Designing an antibody against a Neisseria phage associated protein

Our target is a phage associated protein from Neisseria, possibly a single domain of it.

Target sequence: MKMIARVTGMKRSKGITEKGQSYDSTKLFIEIQFPESQDMCGFATQEFTYGTYENYEKLLASGVKMPFKAEIDFDFVTTGKVVKQIVTNVVPVFEKPKNS

Starting antibody Fv: VH: EVQLQESGPGLVQPSQSLSITCTVSGFSLTNKRIHWVRQSPGKGLEWLGVIGGREYRIYNAAFISRLSISKDNSKSQVFFKMNSLQTNDTAIYFCVRPSYYTGGFEYWGQGTLVTVSA VL: DVLMTQTPLSLPVSLGDQASISCRSSQTLLYENGETNLEWYLQKPGQSPKLLIYKVSNRASGVPDRFSGSGSGTDFTLKISRVEAADLGVYYCFQSLGFSYTFGGGTKLEIK

The predicted pose of the binder on its target:
């Protein structure tokens, strides 16, 4: 699936937890519209893994400023019994139509 | 009363573009998600994409290279455009709004038949 | 991409029979938030699809209790305990795992 949505922030981290597990990631914060229901509405920023620590700098080098609109590709990752989605590609959209 | 109605060209030649307009009434379009689904004899129901508020959109990967969904909130209209049609794109095309209560697809337009050169 | 495989493609029945329709996904539909968004739709001749079941086993408003959904992971079933003429048509399963949306291929419920 490909999404067109607003990226509102990003962070990177690399290290080892107290329990000795290593981590090495870039996280994107993407504005996601809630499914419409009587129990939820509107938008929330959700966190997604986008590769390793190095992807943060690659995105900055592309010239993005927060927030930015992007074409975003996702993939599924299985973690035992469940799945989650991660970001596999981000193509910033710098285009602005003429405005009055 | 929530209503959706598709308006399309009926007949399209191979390699041409398809444009369909979904006109909605009974609700404000601004932050509502509108899905597009088609139905063909060969593949039954196929989910094509969704548009929501703030230009939020999701496309089926199989259609991403040729599909664009847009809207005009002030006209209560959603626009579906698909390029490079072939005969296997012959289908009934629907715009759909989810249920407020279940999240499932409750409100369907009547559908518009698009035939790619018989 | 999540594939949804329905069996059978056609299910001939007599009125009053029990019917069972299977839907299998190419991967688990259990998302990290603990939800399984698996739905069943019926499309009667000349009509738009109608929601029967949402989140695997919940009947939509107005759906008779002779319809039941069950399953988990990759395997899901719709059962109709006593088929009525109004139940004839094409049944579709549908999944919305994360940002992925996929219909099954459909099962035509028809008279023998």
């Amino acid at each position: 699936m490909k999404m067109i949505a607003r990226v509102t922030g990003m962070k990177r981290s690399k290290g080892i937890t107290e329990k000795g597990q290593s981590y090495d990631s870039t996280k994107l914060f993407i504005e996601i519209q809630f499914p419409e229901s009587q129990d939820m509405c509107g938008f929330a920023t959700q966190e997604f893994t986008y590769g390793t620590y190095e992807n943060y700098e690659k995105l900055l080098a592309s010239g993005v400023k927060m927030p930015f609109k992007a074409e975003i590709d996702f993939d599924f990752v299985t973690t035992g019994k469940v799945v989650k989605q991660i970001v596999t590609n981000v193509v910033p959209v710098f285009e602005k139509p003429k405005n009055s | 009363e929530v209503q959706l109605q598709e308006s399309g060209p009926g007949l399209v030649q191979p390699s041409q573009s398809l444009s369909i307009t979904c006109t909605v009434s009974g609700f404000s379009l601004t932050n509502k998600r509108i899905h597009w689904v088609r139905q063909s004899p060969g593949k039954g129901l196929e989910w094509l994409g969704v548009i929501g508020g703030r230009e939020y959109r999701i496309y089926n990967a199989a259609f991403i290279s040729r599909l664009s969904i847009s809207k005009d909130n002030s006209k209560s209209q959603v626009f579906f455009k698909m390029n490079s049609l072939q005969t296997n794109d012959t289908a009934i095309y629907f715009c759909v709004r989810p249920s407020y209560y279940t999240g499932g697809f409750e409100y369907w337009g009547q559908g518009t038949l698009v035939t790619v050169s018989a | 991409d999540v594939l949804m495989t329905q069996t059978p493609l056609s299910l001939p029945v007599s009125l009053g029979d029990q019917a069972s329709i299977s839907c299998r996904s190419s991967q688990t539909l259990l998302y990290e938030n603990g939800e399984t968004n698996l739905e069943w739709y019926l499309q009667k001749p000349g009509q738009s699809p109608k929601l029967l079941i949402y989140k695997v086993s919940n009947r939509a408003s107005g759906v008779p209790d002779r319809f039941s959904g069950s399953g988990s992971g990759t395997d899901f079933t719709l059962k109709i305990s006593r088929v009525e003429a109004a139940d004839l048509g094409v049944y579709y399963c549908f999944q919305s795992l994360g940002f992925s949306y996929t219909f099954g291929g459909g099962t035509k419920l028809e008279i023998k």

The site spans several strands and loops. The heavy chain lies along K2 to A5 and reaches E31 to Q38, while the light chain covers F76 and V82 to Q85. Antibody residues carry H: or L: for their chain, target residues have no prefix, and numbering is sequential along each chain.

All structures and binding outcomes here are computed, and none has been measured. Each mutant is made from the best design so far, the incumbent, and compared with it.

Problem. Do H:R54→V in CDR-H2 and L:L97→G in CDR-L3 disrupt association with the target?

Solution. Yes, predicted association is badly disrupted, and the incumbent stays. H:R54 forms a salt bridge with E31 and rests against F43, whereas valine makes no lasting contact. L:L97 fits against F76 and V83, whereas glycine only grazes F76. Both losses plausibly matter, but we cannot separate them.

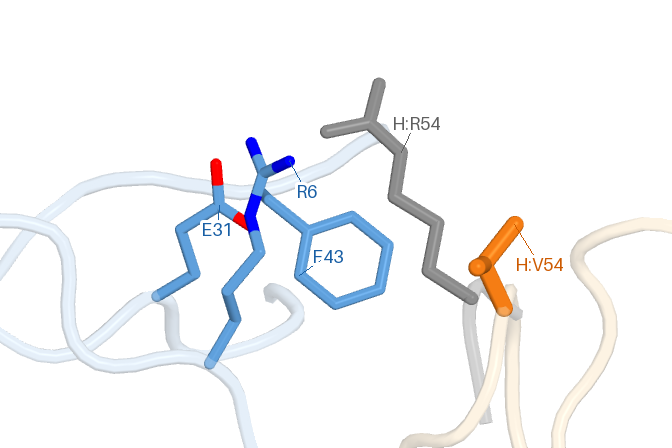
H:R54→V beside R6, E31 and F43, with the old side chain gray, the new one orange and target residues blue. Throughout, dashed lines are the polar contacts of just the one model drawn; a bond that most other predictions lack is treated as absent in the text.

Problem. Should we expect H:G53→L in CDR-H2, with L:Y31→V in CDR-L1, to keep, gain or lose binding?

Solution. It is likely to lose a great deal, so we discard it. Leucine keeps glycine's backbone hydrogen bond to Q33 and reaches F43, but H:N31 loses its own bond to Q33. Valine only brushes the strand where tyrosine lies against V83 and K84, and L:E32 loses its backbone pairing with V83. Either swap could be responsible.

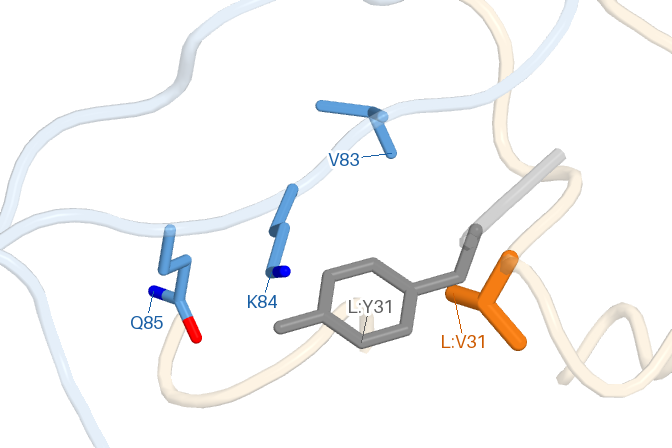
L:Y31→V beside V83, K84 and Q85.

Problem. Does L:G34→R in CDR-L1 compromise binding relative to the incumbent?

Solution. No, it is a predicted improvement and becomes the incumbent. Glycine has no stable contact, and arginine merely skims Q46. Nearby, however, L:Y31 now settles against Q85 and hydrogen bonds to its backbone. The benefit may therefore be indirect, through a better seated loop.

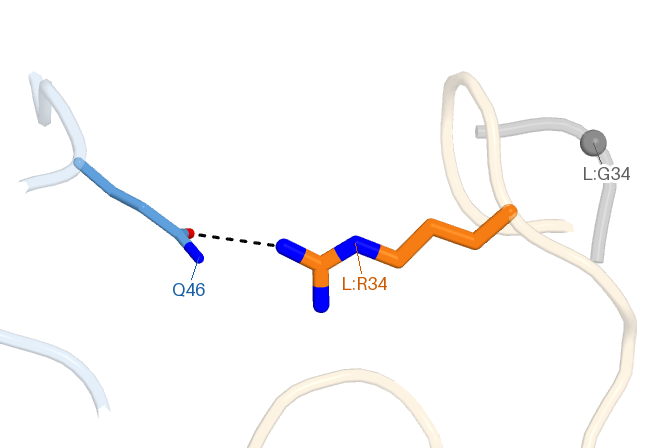
L:G34→R near Q46, with the old binder overlaid on the new pose.

Problem. Does H:Y56→E in CDR-H2 disrupt association?

Solution. Yes, severely in the prediction, and we keep the incumbent. The tyrosine ring covers M3, A5, I32 and Q33. Glutamate retains A5 and bonds to the Q33 backbone but abandons M3 and I32. The H:E55 salt bridge to K69 and the H:Y59 pairing with K2 also go. A charged group seems a poor substitute for a ring on this largely nonpolar patch.

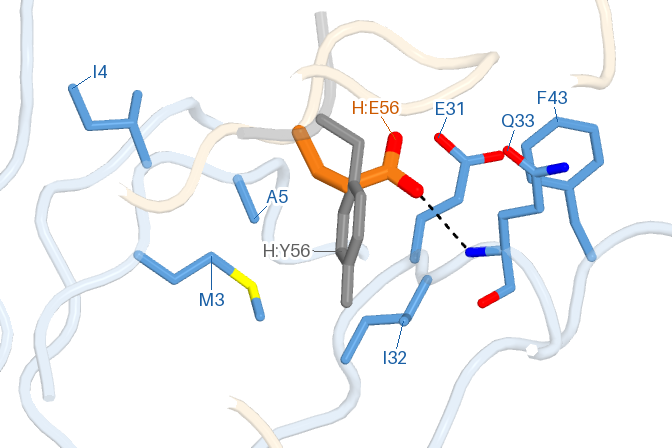
H:Y56→E among M3, A5, I32 and Q33.

Problem. Can you tell me whether H:Y56→F is expected to keep, gain or lose binding?

Solution. It is likely to keep it, leaving the incumbent in place. Phenylalanine lacks tyrosine's hydroxyl yet still covers M3, A5, I32 and Q33. We can infer that the ring does the work.

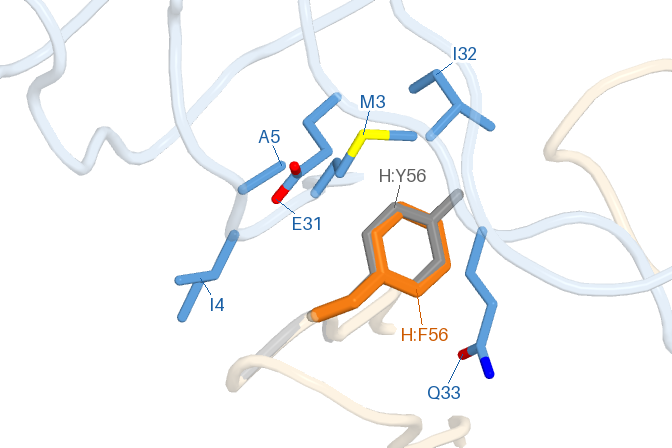
H:Y56→F among M3, A5, I32 and Q33.

Problem. Does H:Y100→R in CDR-H3 compromise binding?

Solution. No, computed binding improves, and we carry the swap forward. Both residues lie against S37 and Q38 and pair with the Q38 backbone, so the contacts do not explain the gain. A positive charge might suit a loop containing E36, but that is conjecture.

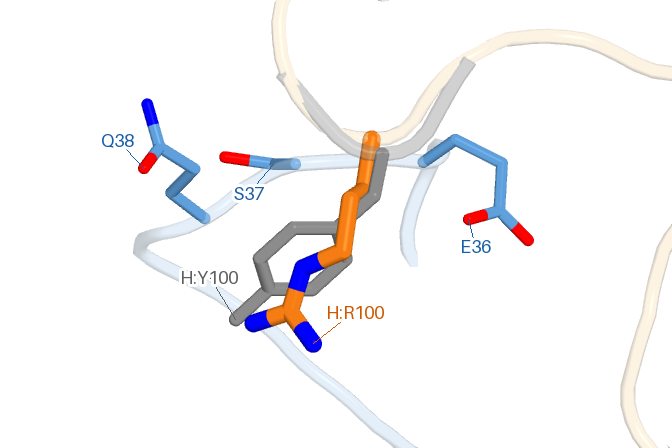
H:Y100→R beside E36, S37 and Q38.

Problem. Do H:G52→L and H:G53→D, neighbours in CDR-H2, disrupt association?

Solution. Yes, modelled association suffers greatly, and neither is kept. Leucine presses on Q33 and F43, where glycine hardly reaches Q33, but aspartate loses position 53's backbone bond to Q33. The H:N31 bond to Q33 and the H:K32 salt bridge to E36 disappear too. Added bulk may be displacing the heavy-chain loops.

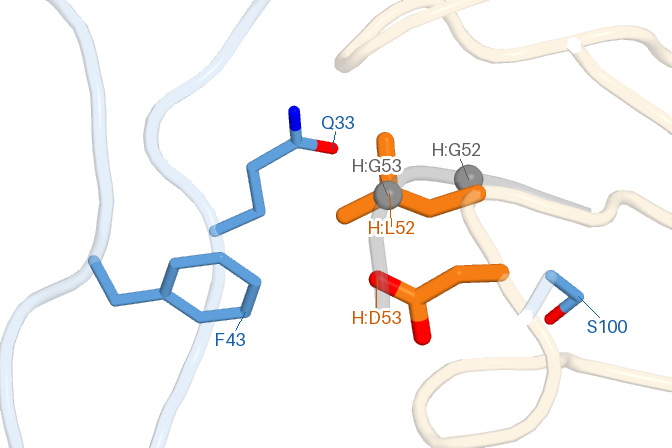
H:G52→L and H:G53→D near Q33 and F43, with the old binder overlaid on the new pose.

Problem. Would you expect H:G53→V alone to keep, gain or lose binding?

Solution. It is likely to lose heavily, so glycine stays. Valine preserves the backbone bond to Q33 and adds contact with Q33 and F43, while H:N31 again loses its bond. Notice that extra contact need not help. Glycine takes little room and allows backbone angles that other residues resist, and this loop may need either property.

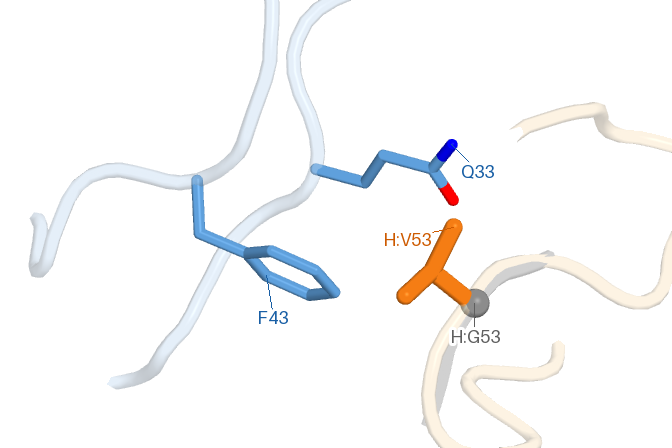
H:G53→V beside Q33 and F43.

Problem. Does H:S99→T in CDR-H3 compromise binding?

Solution. No, it is predicted to match the incumbent, which we retain. Both serine and threonine only graze E36, so the added methyl group apparently has little to act on.

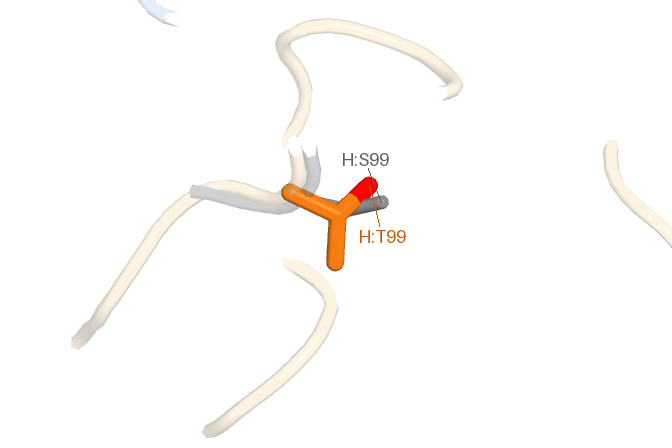
H:S99→T, with no target residue near enough to draw.

Problem. Do H:Y56→F and H:R57→E in CDR-H2 disrupt association?

Solution. No, association is predicted to be promoted, and both swaps join the incumbent. Phenylalanine holds M3, I32 and Q33, though no longer A5. Glutamate keeps the backbone pairing with I4, gives up arginine's packing there, and removes a positive charge near K69. Since H:Y56→F alone is neutral in an earlier incumbent, H:R57→E is the likelier contributor, perhaps by relieving repulsion.

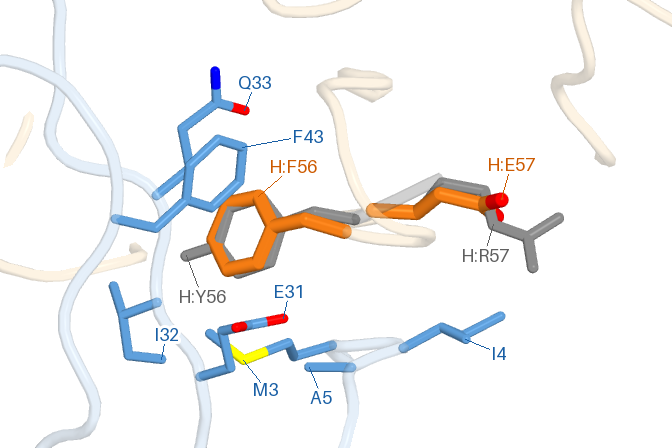
H:Y56→F and H:R57→E beside M3, I4, I32 and Q33.

Problem. Is H:R54→L in CDR-H2, with H:S99→G in CDR-H3, expected to keep, gain or lose binding?

Solution. It is likely to lose binding, and we set it aside. Leucine still meets F43 but cannot form arginine's salt bridge with E31, while position 99 remains only lightly in touch with E36. Both mutants lacking H:R54 lose that bridge and fare worse, which suggests it matters, although each carries a second swap.

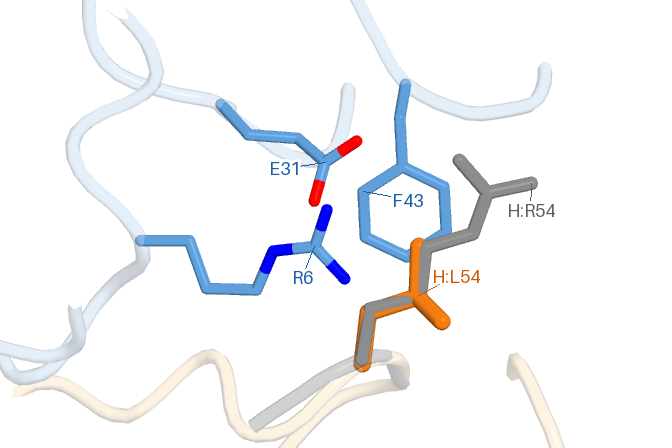
H:R54→L beside R6, E31 and F43.

Problem. Does L:Y31→L in CDR-L1 compromise binding?

Solution. Yes, predicted binding falls, and tyrosine stays. It lies along K84 and hydrogen bonds to the Q85 backbone, whereas leucine contacts V83 instead. L:F99 also loses its backbone bond to Q85. Nonpolar bulk alone seems unable to replace tyrosine's reach and hydrogen bonding.

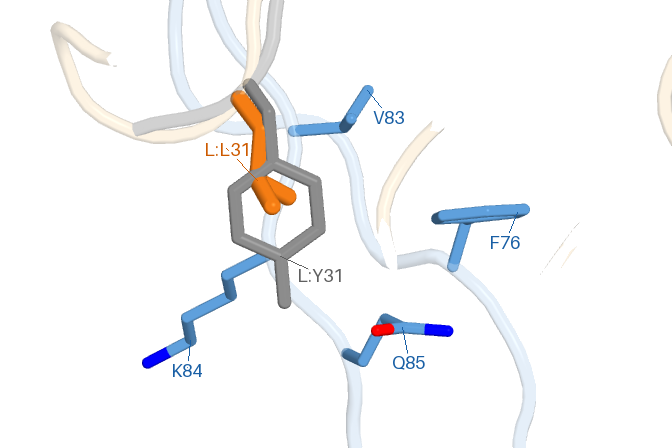
L:Y31→L beside F76, V83, K84 and Q85.

Problem. Do H:F56→T in CDR-H2 and L:G98→T in CDR-L3 disrupt association?

Solution. Yes, the computed loss is large, and the incumbent stands. Threonine at H:56 gives up the ring's contacts with M3, I32 and Q33. L:98 has only glancing contact before and after, but the bonds from L:Y31 to Q85 and L:E32 to V83 vanish. The missing ring echoes H:Y56→E, though the light-chain swap may share the blame.

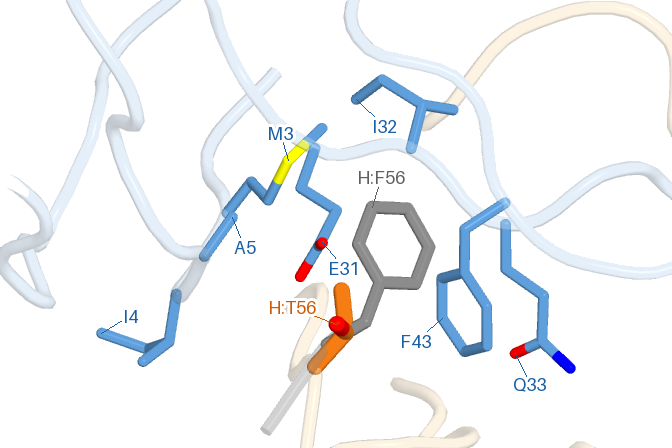
H:F56→T among M3, A5, I32, Q33 and F43.

Problem. Who can say whether H:Y101→S in CDR-H3 should keep, gain or lose binding?

Solution. It is likely to keep it, and the incumbent is unchanged. Tyrosine rests on Q38 and bonds to it through the backbone, while serine scarcely reaches it. H:R100 gains a bond to the S37 backbone, which may compensate. Not every interface ring appears essential.

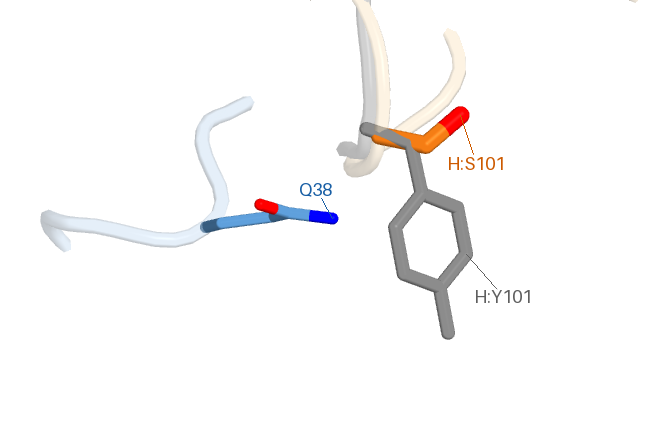
H:Y101→S beside Q38.

Problem. Does H:K32→H in CDR-H1 compromise binding?

Solution. No, modelled binding is about level, and we stay with lysine. Histidine replaces the salt bridge to E36 with a hydrogen bond and close packing, apparently a fair trade. H:N31 loses its bond to Q33 here as well, so that loss alone probably does not explain the position 53 results.

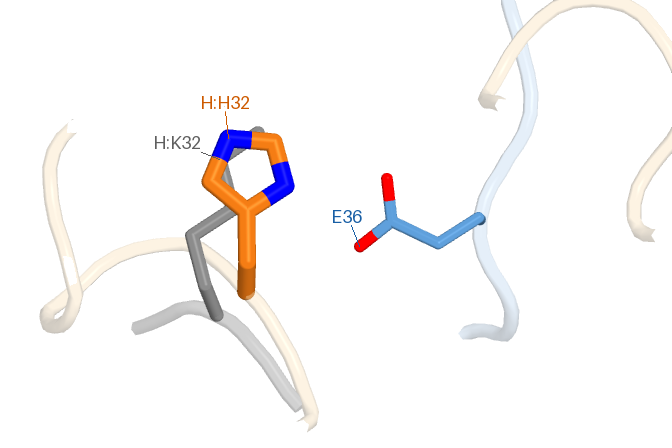
H:K32→H beside E36.

Problem. Do H:G53→E and H:F56→Y in CDR-H2 disrupt association?

Solution. Yes, predicted association weakens, and neither swap is adopted. Glutamate keeps the backbone bond to Q33 and reaches F43, while tyrosine adds A5 and F43 to the ring's contacts. H:N31 leaves F43, but the contacts offer no clear explanation. Because the two rings perform alike earlier, suspicion falls on replacing glycine.

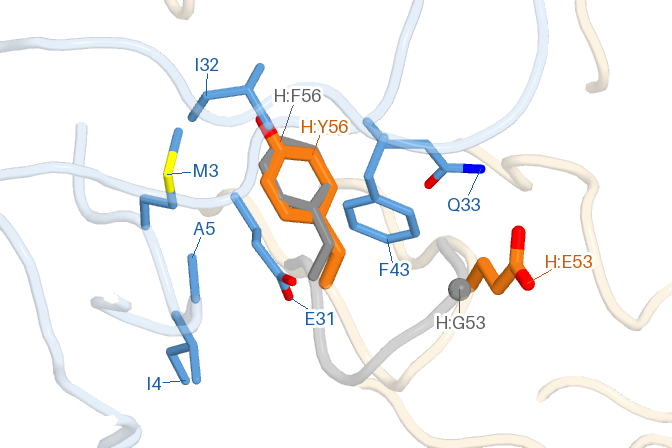
H:G53→E and H:F56→Y beside M3, A5, I32, Q33 and F43.

The best design overall carries L:G34→R, H:Y100→R, H:Y56→F and H:R57→E, and is predicted to bind far better than the start.

Final sequence: VH: EVQLQESGPGLVQPSQSLSITCTVSGFSLTNKRIHWVRQSPGKGLEWLGVIGGREFEIYNAAFISRLSISKDNSKSQVFFKMNSLQTNDTAIYFCVRPSRYTGGFEYWGQGTLVTVSA VL: DVLMTQTPLSLPVSLGDQASISCRSSQTLLYENRETNLEWYLQKPGQSPKLLIYKVSNRASGVPDRFSGSGSGTDFTLKISRVEAADLGVYYCFQSLGFSYTFGGGTKLEIK

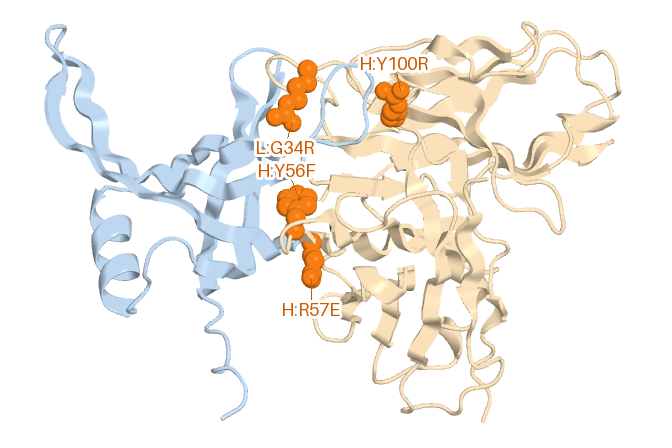
The whole final complex, with the target pale blue, the binder pale orange and side chains that differ from the start as orange spheres.

So what does this target want? The predictions favor a binder that pairs its backbone with the target's: H:E57 with I4, H:Y59 with K2, H:R100 with Q38, and L:L30 and L:E32 with V83. They favor an aromatic ring at H:56 over M3 and I32, glycine at H:53 beside Q33, and tyrosine at L:31 along K84 and Q85. Arginine is preferred to the starting residue at L:34 and H:100, for less evident reasons.

Paired swaps suggest, less firmly, arginine at H:54 facing E31, glutamate over arginine at H:57 near K69, and leucine at L:97 against F76 and V83. L:F99 occupies a broad nonpolar patch including M3, I32, F48 and F74, but its importance is untested. H:32, H:99 and H:101 each tolerate the single swap tried.

The predictions argue against adding a side chain at H:53, putting a small or charged residue at H:56, making L:31 aliphatic and, probably, giving up the salt bridge to E31.